User: What surface does my minibinder cover on its target, a bacterial anti-sigma factor antagonist?

Target: MEIQEKKINDIVVLRLSGRIDAFTSEKLEEEINSIMNTGQTKFIVNFEDVNYISSSGLRVFLGAYKTLLQNKGVLRFSAMPDPVLKIFALAGFDKIFGIYPTDQKAIEDFEEPAPHRRTG

Starting binder: PFLKKLTFEEMAKYLVEQAGKPDDTFEFPEEYLESLLKFSSEQIKELARRVREKGNHKNPAYRKILMMLSLFAEVNQ

The two are predicted to dock like this:
């Protein structure tokens, strides 16, 4: 599994490729936590080249979401392939997270109030 | 900012009700997420126990709710 990081203004875009399983989830968690520890609060995770996610991977993203929510941050997903989206849906995550067709659409919603978790 | 905070008992009643429905109409309101994330892992495990006890195991929502609670229990450790 490969992780490519880039930053667009104050938004971190993580492009993932390969499989997110029990082994690769540990690296993913470490990378995300490291970036959050530098104070970054706006994340887009691009799934275009991800072909599988395990429950360990789902846990990593839920943990990141919890941390970002506590720090008034935002976590969004982009370019999610249908097989992965079905796995998110089995866990109810399609109801929890903002999932966008492209990085561009996810970035545009940062410029407007996020439609998910509207709290005021 | 107001987000409706559910007590443990209100959340348990809601999840058991959703897991007991005869069809797959499970809705998880966004305002409940903050409450689930603040419950202890032990509270989440108790929610799961009640869902297993009183839910409809043939309903797809039953399995979705139990999988969701398992992930929250791990995160809330």
């Amino acid at each position: 599994m490969e992780i490519q990081e880039k930053k667009i203004n104050d938004i971190v875009v993580l492009r993932l490729s390969g499989r997110i399983d029990a082994f690769t989830s540990e690296k993913l968690e470490e990378e995300i936590n490291s970036i959050m520890n530098t104070g970054q609060t706006k994340f887009i995770v691009n799934f275009e080249d991800v072909n599988y996610i395990s429950s360990s991977g789902l846990r990593v993203f839920l943990g990141a979401y919890k941390t970002l929510l506590q720090n008034k941050g935002v976590l969004r997903f982009s370019a999610m392939p249908d097989p992965v989206l079905k796995i998110f849906a089995l866990a109810g995550f399609d109801k929890i997270f903002g999932i966008y067709p492209t990085d561009q659409k996810a970035i545009e919603d940062f410029e407007e109030p996020a439609p998910h978790r509207r709290t005021g | 900012p107001f987000l409706k905070k559910l007590t443990f008992e209100e959340m348990a009643k809601y999840l058991v009700e959703q897991a007991g429905k005869p069809d797959d109409t499970f809705e998880f309101p966004e305002e409940y997420l903050e409450s689930l994330l603040k419950f202890s892992s032990e509270q989440i495990k108790e929610l799961a126990r009640r869902v297993r006890e009183k839910g409809n195991h043939k309903n797809p929502a039953y399995r979705k709710i139990l999988m969701m609670l398992s992930l929250f229990a791990e995160v809330n450790q």

Advisor: It covers a largely helical patch where the target's hydrophobic Leu58, Leu62, Tyr65, Leu90, Ala91, Phe93 and Ile96 lie alongside positively charged Arg59 and Lys66. The binder meets it with its second and fourth helices. Nothing here has been assayed: structures and binding effects alike are a model's predictions.

User: What does Met68→Arg do in the binder?

Advisor: Met68, in the fourth helix, only grazes target Ala91. The mutation is predicted to impair binding. Arginine rests against Ala91 and hydrogen-bonds to its backbone, but that may not repay the cost of bringing a charge near a nonpolar surface.

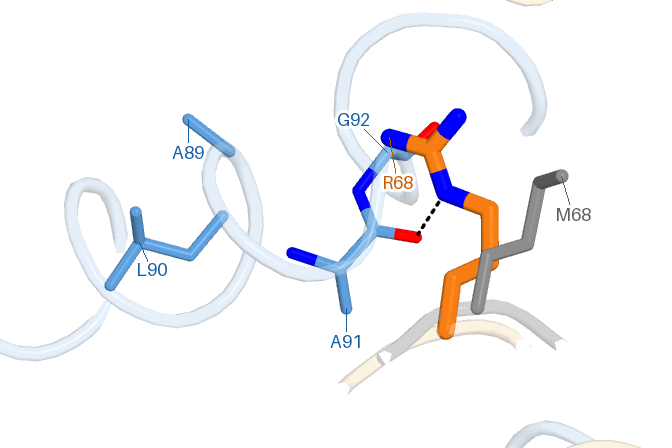
Met68→Arg is shown with the old side chain gray, the new one orange, and target Ala89, Leu90, Ala91 and Gly92 blue. Here and below, any dashes link polar atoms that lie close in one sampled model; the discussion ignores those that don't recur across predictions.

User: What about Lys64→Asn + Met68→Gln?

Advisor: Both fourth-helix residues brush target Ala91, and Lys64 also skims target Ala89 and Leu90. Predicted binding is about unchanged, so the starting design remains the running best. Asparagine meets Leu90 and glutamine hydrogen-bonds to the Ala91 backbone, apparently with little net benefit.

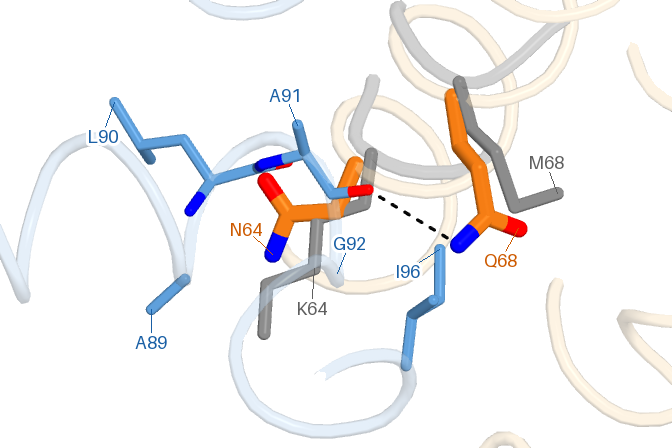
Lys64→Asn + Met68→Gln appears beside target Ala89, Leu90, Ala91, Gly92 and Ile96.

User: How does Phe26→Trp + Met67→Ile fare?

Advisor: Phe26, in a loop, has no lasting target contact, while Met67 in the fourth helix lies against target Leu90 and Ala91. Predicted binding is stronger, and this becomes the running best. Tryptophan reaches target Gly92 and Lys95, with a backbone hydrogen bond to the latter. Isoleucine keeps Ala91 and binder Lys64 gains target Ala89, though binder Glu74 loses its salt bridge to target Arg59. The larger ring may anchor the loop, but this trial cannot divide the credit.

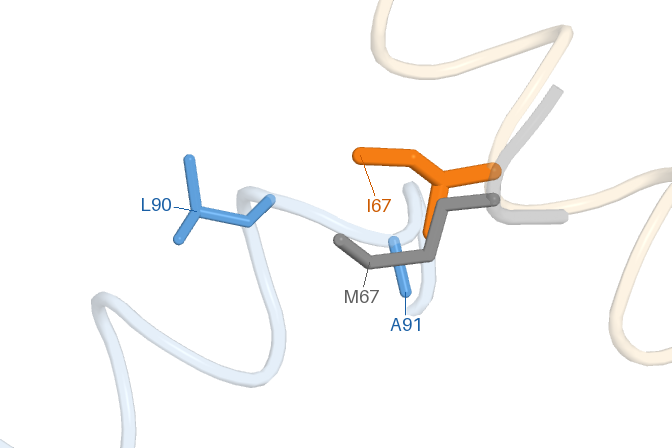
Met67→Ile is drawn with target Leu90 and Ala91.

User: And Trp26→Tyr?

Advisor: The loop tryptophan lies on target Gly92 and Lys95. With tyrosine, the design is predicted to bind worse. The new ring finds no stable contact, and binder Lys64 leaves target Ala89. Being aromatic seems insufficient here; tryptophan's broader surface probably matters.

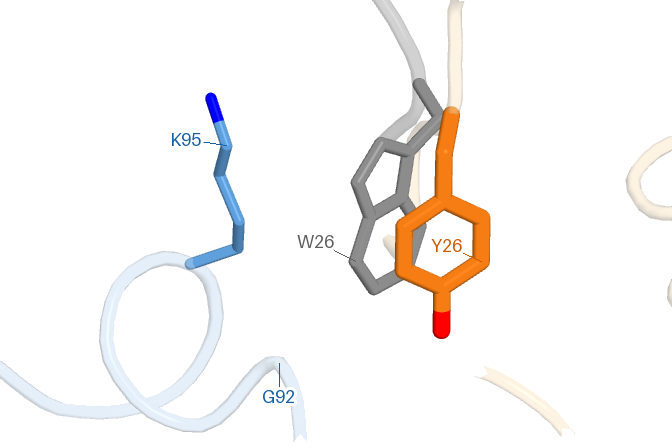
Trp26→Tyr is shown near target Gly92 and Lys95.

User: What happens with Phe72→Tyr?

Advisor: Phe72, in the fourth helix, sits against target Leu62 and Ile96. The result is a large predicted loss. Tyrosine keeps only Leu62, and binder Trp26 loses its contacts while neighboring Glu27 forms a salt bridge with target Lys95. The added hydroxyl is probably hard to accommodate among nonpolar side chains.

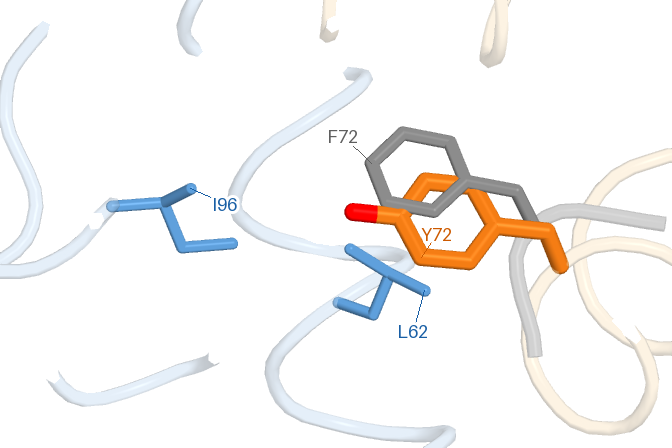
Phe72→Tyr appears with target Leu62 and Ile96.

User: What comes of Glu34→Ile + Val75→Trp?

Advisor: Glu34 in the second helix touches target Leu69; Val75 in the fourth fits against target Leu62, Gly63 and Lys66. Predicted binding is far weaker. The binder cannot be placed reliably, so its new contacts are unknown. Tryptophan may be too bulky for the valine's site, though either mutation could contribute.

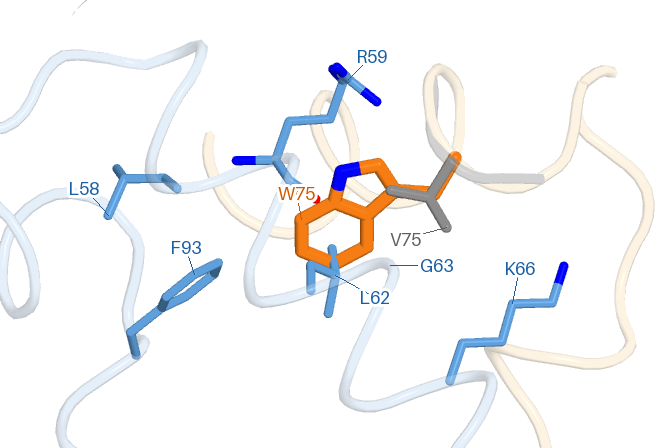
Val75→Trp is laid onto the earlier design's pose, near target Arg59, Leu62, Gly63 and Lys66.

User: How about Leu71→Phe?

Advisor: Leu71, in the fourth helix, contacts target Leu58 and Phe93. This mutation is predicted to improve binding and is carried forward. The ring keeps both partners and adds target Ser55, Arg59 and Ala91, while binder Glu74 regains its salt bridge to Arg59. Phenylalanine likely fills this partly hydrophobic site more completely.

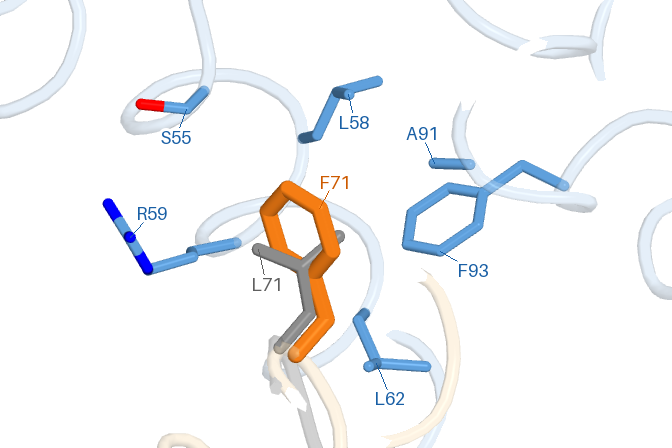
Leu71→Phe is drawn among target Ser55, Leu58, Arg59, Leu62, Ala91 and Phe93.

User: What does Thr25→Gly do?

Advisor: Thr25 is a loop residue with no persistent target contact. The variant is predicted to bind much more weakly. Glycine makes no steady contact either, but binder Trp26 lets go of target Gly92 and Lys95, and binder Glu27 pairs with that lysine. Glycine's flexibility may unsettle the loop that presents the tryptophan.

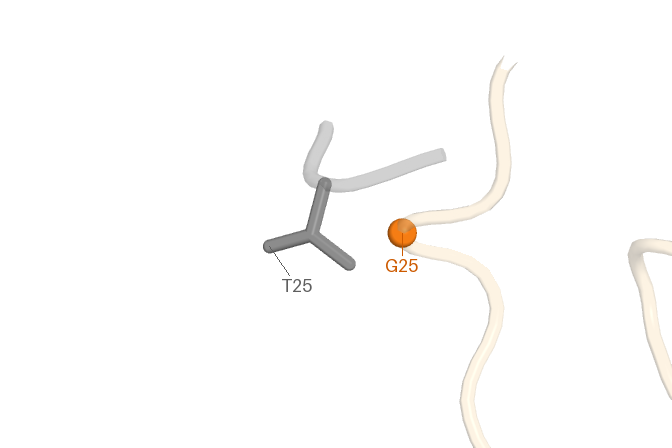
Thr25→Gly is shown with no target residue close enough to draw.

User: And Glu74→Ala?

Advisor: Glu74, in the fourth helix, lies along target Arg59 and forms a salt bridge with it. Alanine brings a large predicted loss. It still touches Arg59 but cannot pair with its charge, and binder Glu27 again replaces Trp26 at target Lys95. Losing the charge attraction plausibly contributes; the contacts do not explain why the loop changes.

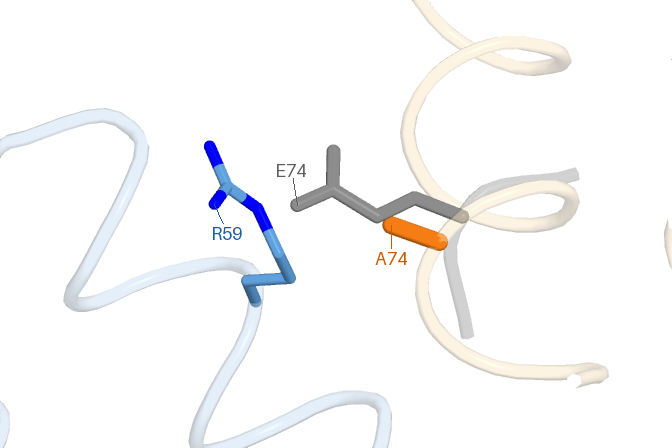
Glu74→Ala appears beside target Arg59.

User: What is the prediction for Val75→Asp?

Advisor: This fourth-helix valine nestles against target Leu62, Gly63 and Lys66. Aspartate is predicted to impair binding severely, and no dependable bound arrangement emerges. Burying a carboxylate there probably costs more than the nearby lysine can offset.

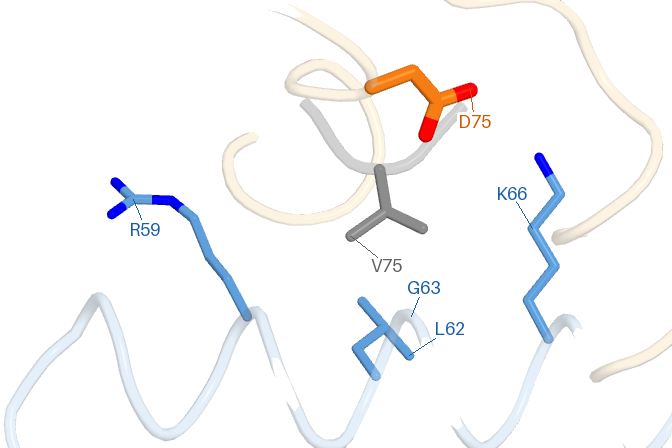
Val75→Asp is overlaid on the earlier design's pose, with target Arg59, Leu62, Gly63 and Lys66.

User: What about Trp26→Phe + Phe71→Ile?

Advisor: Trp26 holds the loop against target Gly92 and Lys95, and helical Phe71 spans target Ser55, Leu58, Arg59, Ala91 and Phe93. The pair is predicted to bind worse. Phe26 merely brushes Lys95, and Ile71 gives up Ser55 and Ala91, although binder Val75 picks up Arg59. Both smaller side chains cover less of the target, so either may be responsible.

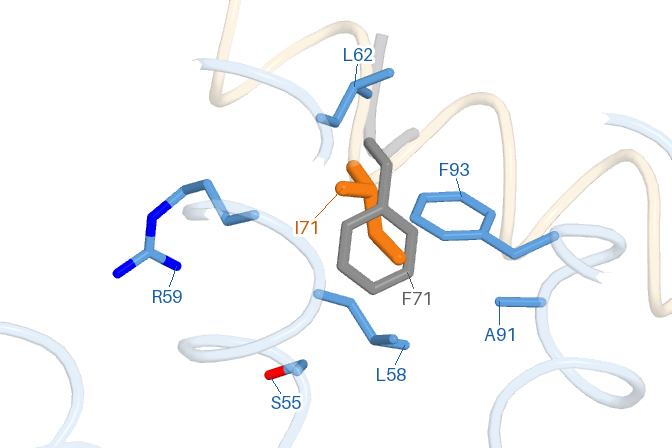
Phe71→Ile is shown among target Ser55, Leu58, Arg59, Leu62, Ala91 and Phe93.

User: How does Leu37→Phe turn out?

Advisor: Leu37, in the second helix, leans on target Tyr65 and Lys66. The variant is predicted to bind more tightly and becomes the running best. Phenylalanine retains both and extends to target Leu62 and Leu69. Binder Glu34 loses Leu69 and binder Asn76 loses its hydrogen bond to Lys66, but the wider hydrophobic contact seems to outweigh this.

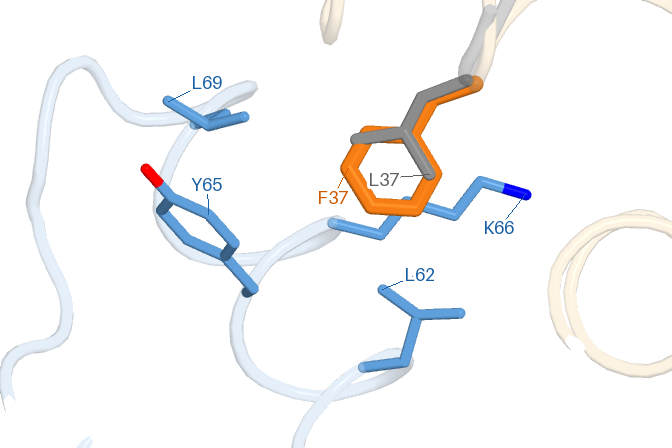
Leu37→Phe is drawn with target Leu62, Tyr65, Lys66 and Leu69.

User: And Phe71→Ile + Glu74→Gln?

Advisor: In the fourth helix, Phe71 covers target Ser55, Leu58, Arg59, Ala91 and Phe93, while Glu74 now simply rests against Arg59. Predicted binding is weaker. Isoleucine trades Ser55 and Ala91 for target Leu62, and glutamine stays on Arg59. Binder Glu34 regains target Leu69, but binder Val75 loses target Lys66. The missing ring, the missing charge or both could account for it.

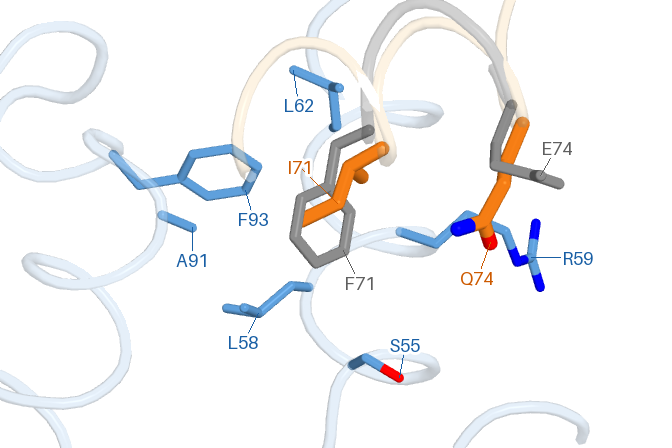
Phe71→Ile + Glu74→Gln appears with target Ser55, Leu58, Arg59, Leu62, Ala91 and Phe93.

User: What follows from Pro22→Asn?

Advisor: Pro22 sits in a loop without a regular partner on the target. The outcome is a predicted loss. Asparagine gains no partner, and binder Trp26 disengages, while binder Glu27 pairs with target Lys95 and binder Lys64 meets target Gly92. Proline's rigidity may help keep the tryptophan in position.

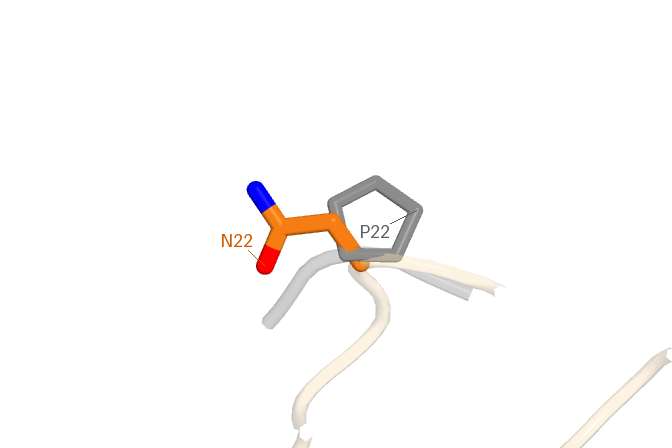
Pro22→Asn is shown with the old binder laid onto the new pose and no target residue near enough to draw.

User: What about Glu27→Lys?

Advisor: In the running best, this loop glutamate has no sustained target contact. Predicted binding stays about the same, and the mutation is not kept. Lysine also finds no steady partner, which suggests that charge here matters little.

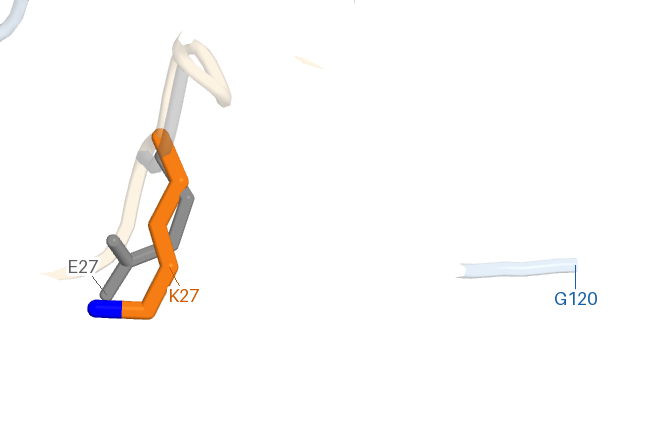
Glu27→Lys is drawn with target Gly120.

User: How does Leu33→Ile compare?

Advisor: Leu33, in the second helix, touches target Tyr65, Leu69 and Ile96. The swap is predicted to be roughly neutral, so leucine stays. Isoleucine drops Leu69 but keeps the others, apparently preserving enough hydrophobic contact.

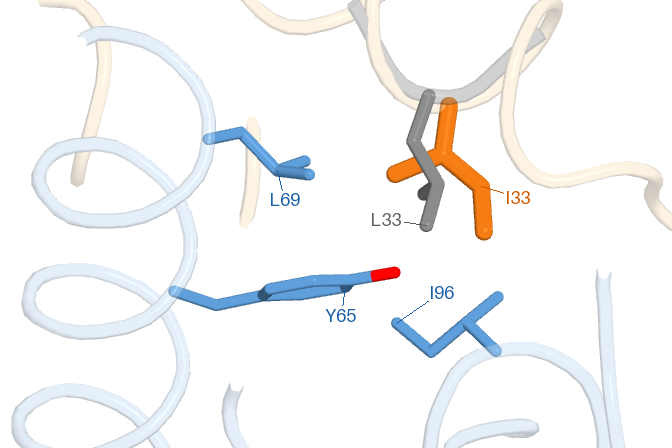
Leu33→Ile appears beside target Tyr65, Leu69 and Ile96.

User: What does Phe37→Leu + Glu74→Asn do?

Advisor: Phe37 in the second helix covers target Leu62, Tyr65, Lys66 and Leu69; Glu74 in the fourth touches target Arg59. The variant is predicted to bind far worse. Leucine retains only Lys66, asparagine still meets Arg59, and binder Met68 takes up target Ile96 as binder Phe28 leaves it. Undoing the earlier predicted gain at position 37 probably contributes, and removing the charge at 74 may add to it.

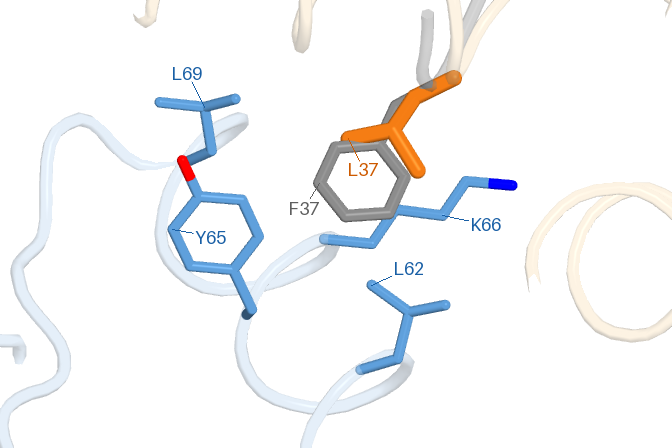
Phe37→Leu is shown with target Leu62, Tyr65, Lys66 and Leu69.

User: Which design is best overall?

Advisor: The one carrying Phe26→Trp + Leu37→Phe + Met67→Ile + Leu71→Phe. It is predicted to bind far more tightly than the start, and its interface is modelled with confidence.

Its sequence: PFLKKLTFEEMAKYLVEQAGKPDDTWEFPEEYLESLFKFSSEQIKELARRVREKGNHKNPAYRKILIMLSFFAEVNQ

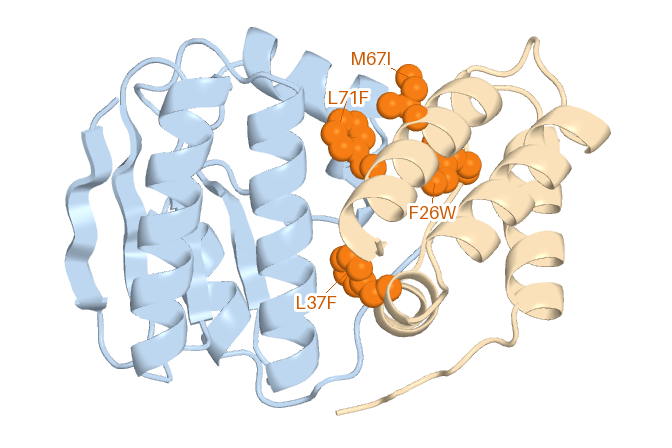
The whole final complex shows the target in pale blue and the binder in pale orange, with side chains that differ from the start as orange spheres.

User: So what does this target want from a binder?

Advisor: The predictions favor broad aromatic side chains at particular binder positions: Phe37 over target Leu62, Tyr65, Lys66 and Leu69; Phe71 around target Leu58, Arg59 and Phe93; and Trp26 against target Gly92 and Lys95. They also favor Phe72, without a hydroxyl, on target Leu62 and Ile96, compact nonpolar Val75 by target Gly63, and acidic Glu74 beside target Arg59, although that salt bridge comes and goes.

Binder position 33 accepts leucine or isoleucine. Binder Ile67 touches target Ala91, but its own contribution is never isolated. Binder Phe28 on target Ile96 is untested, as is binder Glu30, which hydrogen-bonds to target Tyr65 and forms a salt bridge with target Arg117.

The predictions argue against arginine at binder position 68, aspartate and possibly great bulk at 75, and smaller side chains at 26, 37 and 71. They favor keeping binder Pro22 and Thr25, which seem to support the loop without holding the target themselves. Avoid trading the Trp26 contacts for a salt bridge from binder Glu27 to target Lys95: every variant showing that exchange is predicted to bind more weakly.